# Fitting a three-helix minibinder to a ferredoxin-type surface

## The chemical problem

The target is a bacterial 4Fe-4S ferredoxin-type domain, a fold whose cysteines typically hold iron-sulfur clusters. The face addressed here is mixed. Greasy side chains and prolines offer hydrophobic contact, but charged and polar groups sit among them. A binder has to cover the first without stranding the second.

Every effect described below was computed from modelled interfaces; none was measured at the bench.

Target sequence: MAKTAKAHGTIVVDAERCKGCDICIHFCPPQVLRLSNRRNSLNHRVVELFDEEHCTGCEICAKVCPDMAIIEVYREVVR

Starting minibinder, 70 residues: SLEEAEEAVKEPVKKVLNIIKENRKRGGISEKAKEEIKKNVDKIYDIFKKYGMSDDEKEEVLAKVIKQLQ

Computed backbone of the complex, before any changes:
Amino acid sequence: MAKTAKAHGTIVVDAERCKGCDICIHFCPPQVLRLSNRRNSLNHRVVELFDEEHCTGCEICAKVCPDMAIIEVYREVVR
Amino acid sequence: SLEEAEEAVKEPVKKVLNIIKENRKRGGISEKAKEEIKKNVDKIYDIFKKYGMSDDEKEEVLAKVIKQLQ
């Protein structure tokens, strides 16, 4: 059975806080995050959610970011 | 089992969370600390591979262990 998710989520990234460290990317269970080609004012590549369909809003990325760059996580339970 | 995976990942998760906490107090995280975190994340995901875990199971285990250790 292929499930998209029991919850559907999204995130908000504060681009100026993100230092492009890849930690959230490594931790993300469905692997929906990547470094974008966008750079902030400090010349760091900023993480982006590239596969919104598979994000569950689990908050793991926000919890493990050493720079607290993921400032919002939204989650809607799919019934 | 998920309980075996939970126990197996506790130590590397704990190391990551401690590094994050210490570096947040210093107002930033060093490149050396980021490398150490990535090593421990690799250990965590090697354990997930060992137990053949799905993405939902990885999410469940990580969320539970992080909550316990914070």

In the starting model, three binder helices share the work. From helix 1, V16 rests on target F27, I20 on V64 and P66, and R24 hydrogen-bonds to the backbone of C65. I29, in the loop that follows, covers P66. Helix 2 sets K38 against D22 in a salt bridge, while I37, V41, I44 and Y45 cover I23, H26 and F27. Helix 3 brings D55 and E59 to the P29, P30 and C58 region, with L62 on F27 and I60. This design is the first template.

## Helix 3 beside P29 and T56

The first mutant is E59F, on helix 3. Its predicted affinity is much lower, and the template stays. In the template, E59 lies against target P29 and C58 and hydrogen-bonds to T56. The model finds no reliable placement for the mutant, so F59 has no contacts to read. A likely reason is that phenylalanine is bulky and uncharged, and its side chain cannot replace the hydrogen bond.

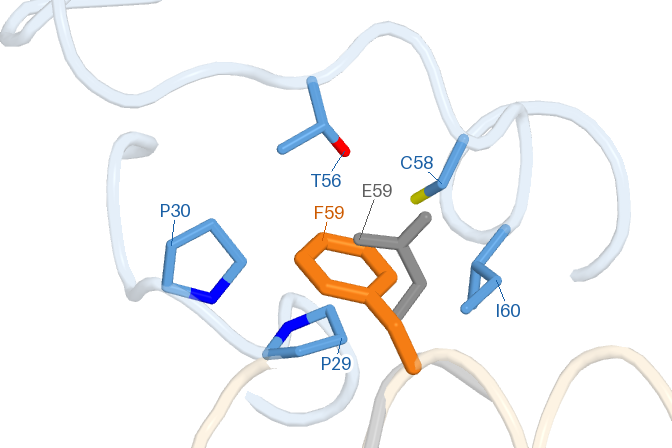
Close-up of E59F laid onto the earlier design's pose, with the old side chain gray, the new one orange, and target residues P29, P30, T56, C58 and I60 blue. Throughout, dashed lines are the polar contacts of just the one model drawn; the text follows the consensus of the predictions, so the two can differ.

One position earlier on the same helix, the next change is K58V. The mutant ranks lower, so the template is kept. K58 makes only slight contact with target P29, and the mutant's pose is too uncertain to show what V58 does. Valine removes a positive charge, but so small a starting contact does not explain the loss.

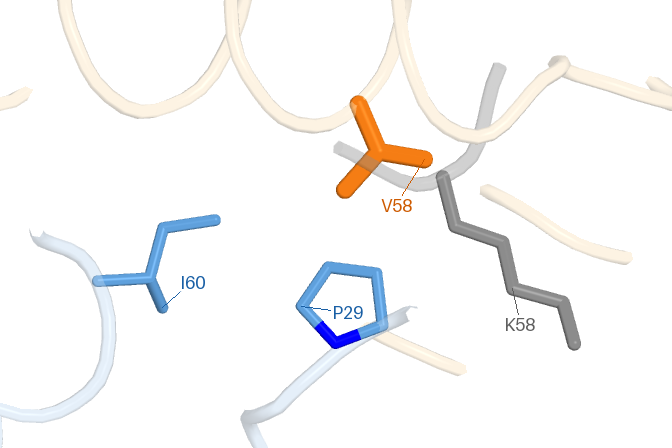
Close-up of K58V, with target residues P29 and I60.

## The loop, the D22 edge and T56

Two changes come together in I29M + K38E, one in the loop and one on helix 2. The pair is far less likely to bind, by the model, and is not carried forward. I29 covers target P66, and K38 forms a salt bridge with D22. Neither new side chain can be placed with confidence. E38 would put a negative charge near the negative D22, which may contribute, but the two changes are not separated.

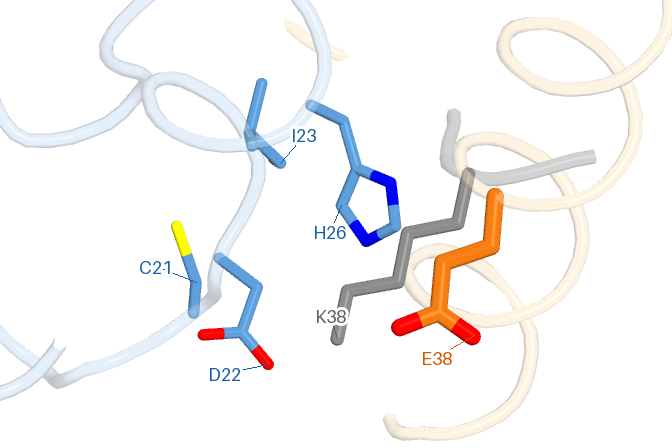
Close-up of K38E, with target residues C21, D22, I23 and H26.

E59Y returns to helix 3 with a different aromatic residue. It is predicted to be strongly deleterious, and the template stands. The contacts at stake are again those of E59 with target P29, C58 and T56, and again the mutant has no trustworthy pose. Tyrosine, unlike phenylalanine, carries a hydroxyl that can hydrogen-bond, so lost hydrogen-bonding ability alone is a poor account of both results. Swapping a smaller acid for a large, uncharged ring fits both.

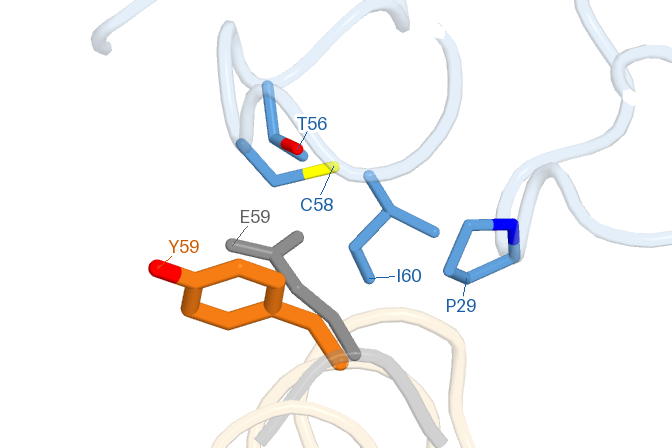
Close-up of E59Y, with target residues P29, T56, C58 and I60.

K38G strips the side chain from the helix 2 position facing D22. The predicted effect is close to neutral, and the template does not change. The salt bridge to D22 disappears, and G38 keeps no lasting contact with the target. The inference is that this exposed charge pair adds little net predicted affinity in this template.

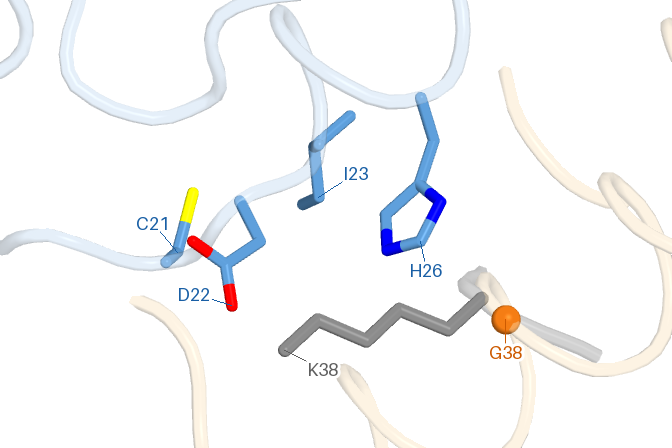
Close-up of K38G, with target residues C21, D22, I23 and H26.

The double mutant I29H + E59D alters the loop and helix 3 at once. It ranks far lower and is set aside. I29 had covered target P66, while E59 had touched P29 and C58 and hydrogen-bonded to T56; the model gives no dependable view of either replacement. Histidine is more polar than isoleucine, and aspartate keeps the acid's charge on a shorter side chain. Either change could be responsible.

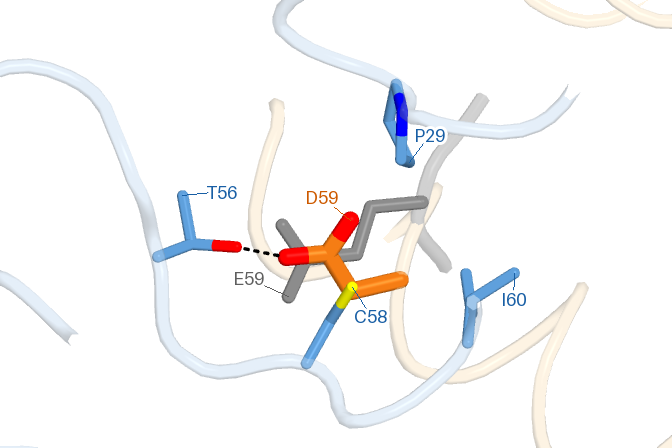
Close-up of E59D, with target residues P29, T56, C58 and I60.

## The hydrophobic patch around F27 and I60

N23A + A63L pairs a change on helix 1 with one on helix 3. Predicted affinity is higher, and this mutant becomes the template. N23 had no lasting target contact, and A23 just grazes P66. At position 63, alanine's slight touch on target I60 becomes fuller contact with I60 and K63. K38 also gains contact with H26. Added hydrophobic surface is a plausible reason, though the pair does not show which change matters.

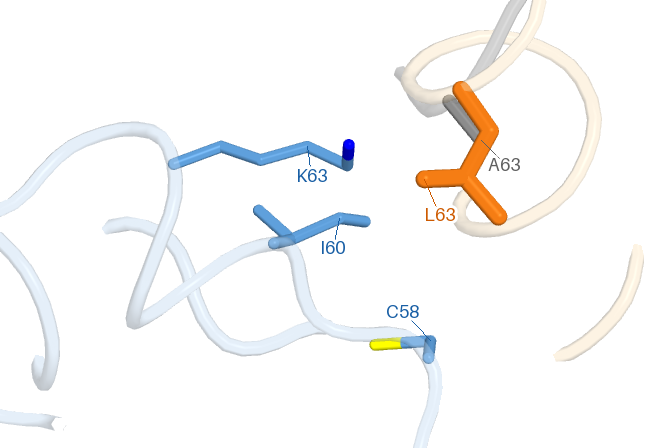
Close-up of A63L, with target residues C58, I60 and K63.

V16S places a small polar residue on helix 1, next to target F27. The change is predicted to be beneficial, and S16 is carried forward. S16 still touches F27, as V16 did. Elsewhere the model loses the contacts of I44 and L62 with F27, and a salt bridge between E59 and target R75. A list with more losses than gains does not explain the improvement.

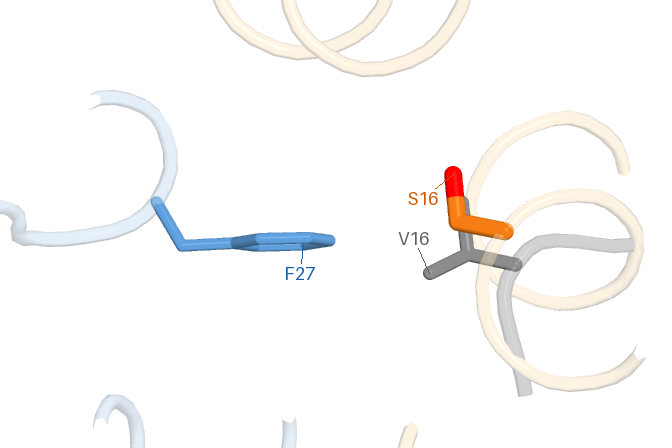
Close-up of V16S, with target residue F27.

L63A reverses one of the earlier changes, now with A23 and S16 in place. Its predicted effect is roughly neutral, so the template keeps L63. The alanine falls back to a slight touch on target I60, and contacts of D55 and K58 with P29 are lost. I66, meanwhile, gains contact with I60 and K63, which may compensate. In this background, then, L63 shows no clear advantage of its own.

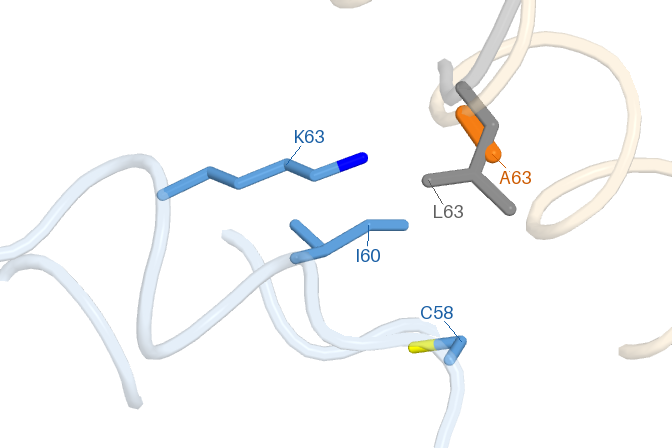
Close-up of L63A, with target residues C58, I60 and K63.

I20N + L62R puts polar groups into two hydrophobic positions, on helices 1 and 3. The mutant is far less likely to bind, by the model, and the template is retained. I20 covers target V64 and P66, and L62 covers I60. No convincing pose emerges for N20 or R62. Putting an amide and a positive charge where greasy contact is needed probably costs the interface, but the share of each change is unknown.

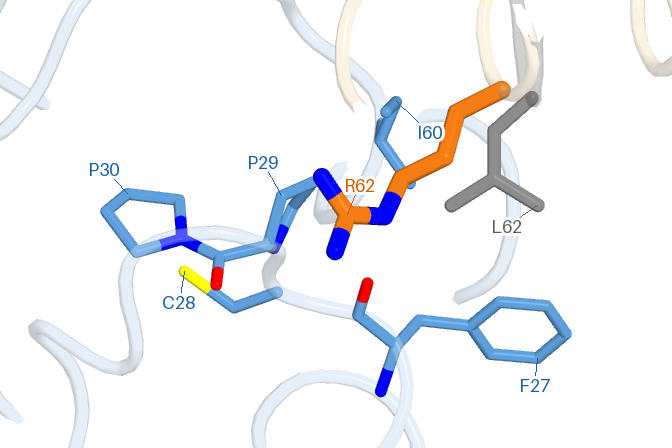
Close-up of L62R laid onto the earlier design's pose, with target residues F27, C28, P29, P30 and I60.

S16F tries a large aromatic residue beside F27. Predicted affinity falls sharply, and S16 stays. This time the contacts look richer: F16 touches both target F27 and V64, and I44 regains F27, although I20 loses V64. More contact therefore does not mean a better rank. Size is the likely problem, since both valine and serine are tolerated here and the much larger ring is not.

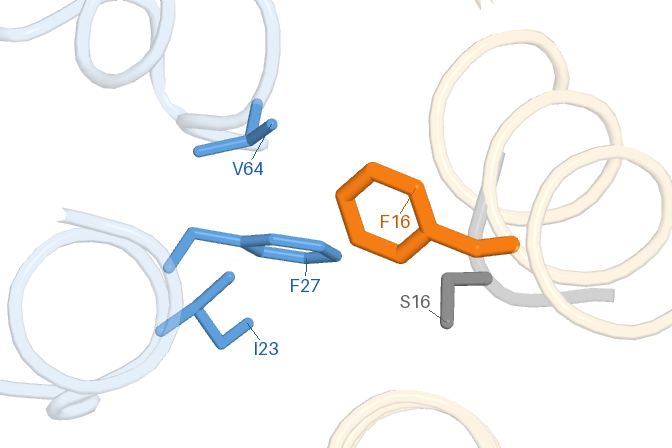
Close-up of S16F, with target residues I23, F27 and V64.

## From D22 to the K63 rim

K38R keeps the positive charge on helix 2 but changes its shape. The mutant ranks about level with the template, which is left as it is. K38 now hydrogen-bonds to the backbone of target C21, pairs with D22 and touches H26. R38 keeps the last two contacts but not the first, and E59 loses its contact with P29. Keeping the charge pair with D22 may be why little changes, though glycine's similar result suggests that the pair is not essential.

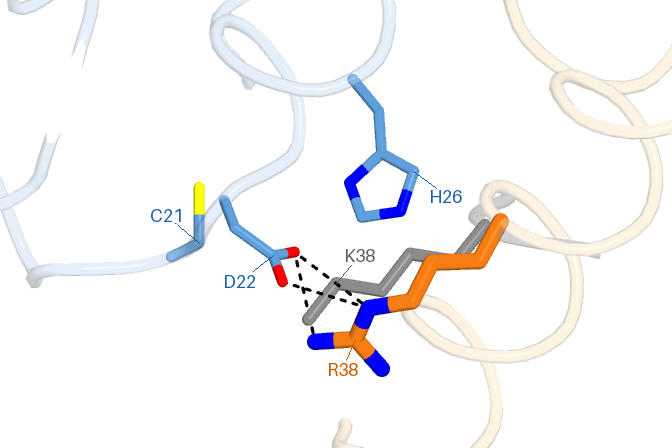
Close-up of K38R, with target residues C21, D22 and H26.

I29A + D55A trims the loop and the start of helix 3 together. The pair is predicted to be deleterious, and neither alanine is kept. A29 still reaches target P66, while A55 holds P30 but loses P29. K34 gains I23, yet K58 loses P29 and L63 loses K63. Less side-chain surface is a reasonable explanation, but the two trims cannot be told apart.

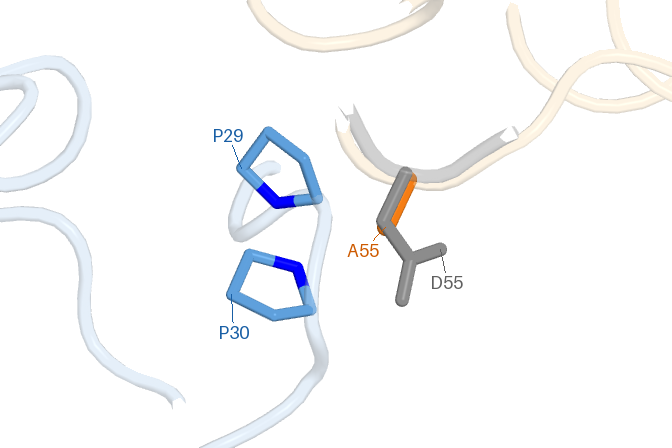
Close-up of D55A, with target residues P29 and P30.

G27Y adds a large aromatic side chain to the loop. It is predicted to be neutral, and G27 remains. Both residues make only slight contact with target K19. The ring seems to find nothing to cover, which would explain why its bulk neither helps nor hurts.

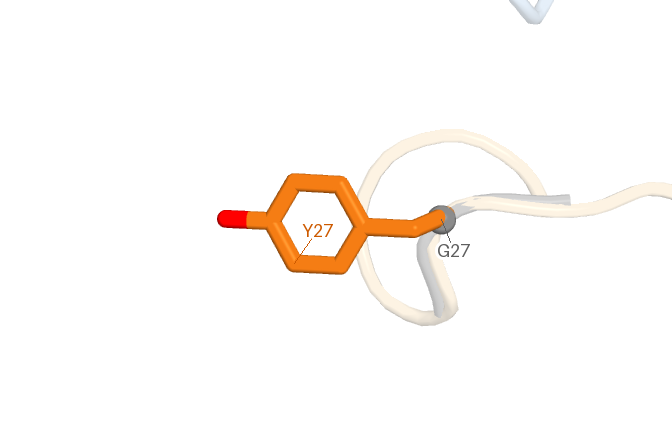
Close-up of G27Y, where no target residue is close enough to be drawn.

I66K exchanges a hydrophobic residue for a charged one on helix 3. The mutant ranks lower, and I66 stays in the template. I66 only grazes target K63, whereas K66 makes fuller contact with it. That contact brings two positive side chains together, and their repulsion is a likely cost.

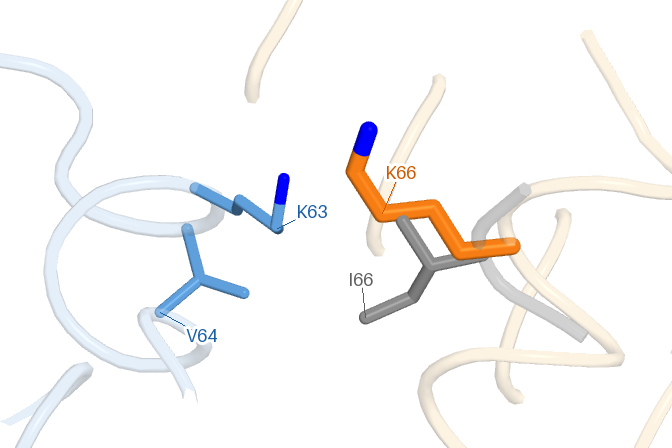
Close-up of I66K, with target residues K63 and V64.

K38L removes the charge facing D22 and puts a hydrophobic side chain in its place. Predicted affinity is higher, and L38 enters the template. The salt bridge to target D22 and the hydrogen bond to the C21 backbone are gone. L38 keeps contact with H26 and adds I23, which K34 now touches as well. Greasy contact with I23 probably outweighs the lost polar pairing.

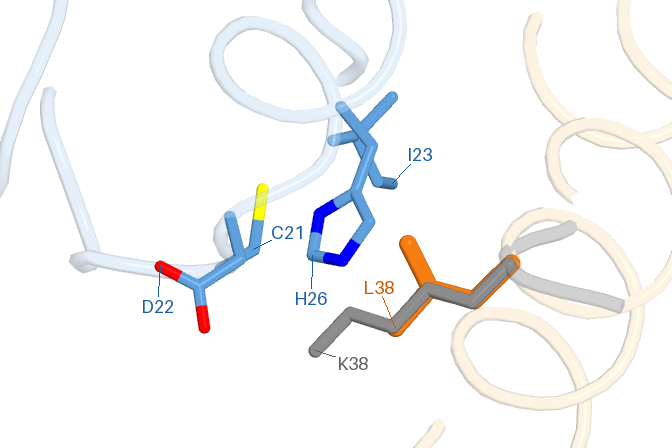
Close-up of K38L, with target residues C21, D22, I23 and H26.

## What this target wants from a binder

The best design overall is this K38L mutant, which carries V16S, N23A, K38L and A63L. Its predicted affinity is far higher than that of the starting design, and its modelled interface is confident.

Final design: SLEEAEEAVKEPVKKSLNIIKEARKRGGISEKAKEEILKNVDKIYDIFKKYGMSDDEKEEVLLKVIKQLQ

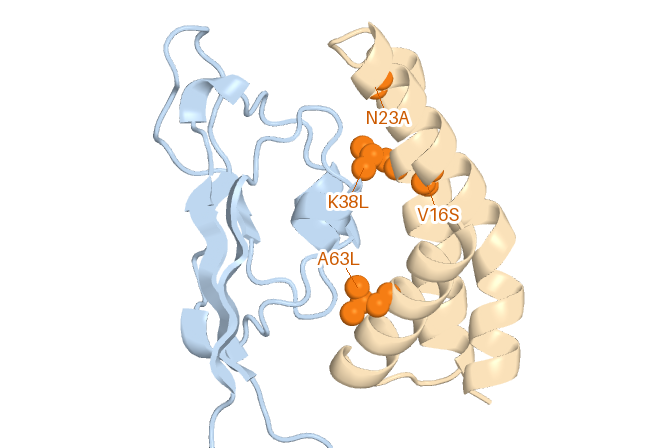
The whole final complex, with the target pale blue, the binder pale orange, and the side chains that differ from the start shown as orange spheres.

The predictions favor a mostly hydrophobic interface with a few well-placed polar groups. On helix 2, I37, L38, V41, I44 and Y45 cover target I23, H26 and F27. Position 38 accepts glycine or arginine with little change, but leucine does best. Glutamate there was tried only alongside I29M, so its poor showing is merely suggestive.

Position 16, beside F27, favors a small side chain: serine over valine, with phenylalanine strongly disfavored. Position 59 favors glutamate, which touches P29 and C58 and hydrogen-bonds to T56. Large aromatics are best avoided there, while aspartate remains unresolved because it came with I29H. Lysine is preferred to valine at 58, for reasons the contacts leave open.

I20 and L62 meet V64 and I60, and polar replacements look risky, though they were tried only as a pair. I29 is worth keeping over P66, and D55 near P29 and P30, with the same caution about paired changes. L63 is compatible with the best design but not clearly needed, and the separate value of A23 is unknown. At 66, a hydrophobic residue is favored over a lysine facing K63.

R24, whose side chain hydrogen-bonds to the backbone of A62, K63 and C65 in the final model, was never varied. Its contacts make it a sensible residue to keep, but its importance is untested even by computation.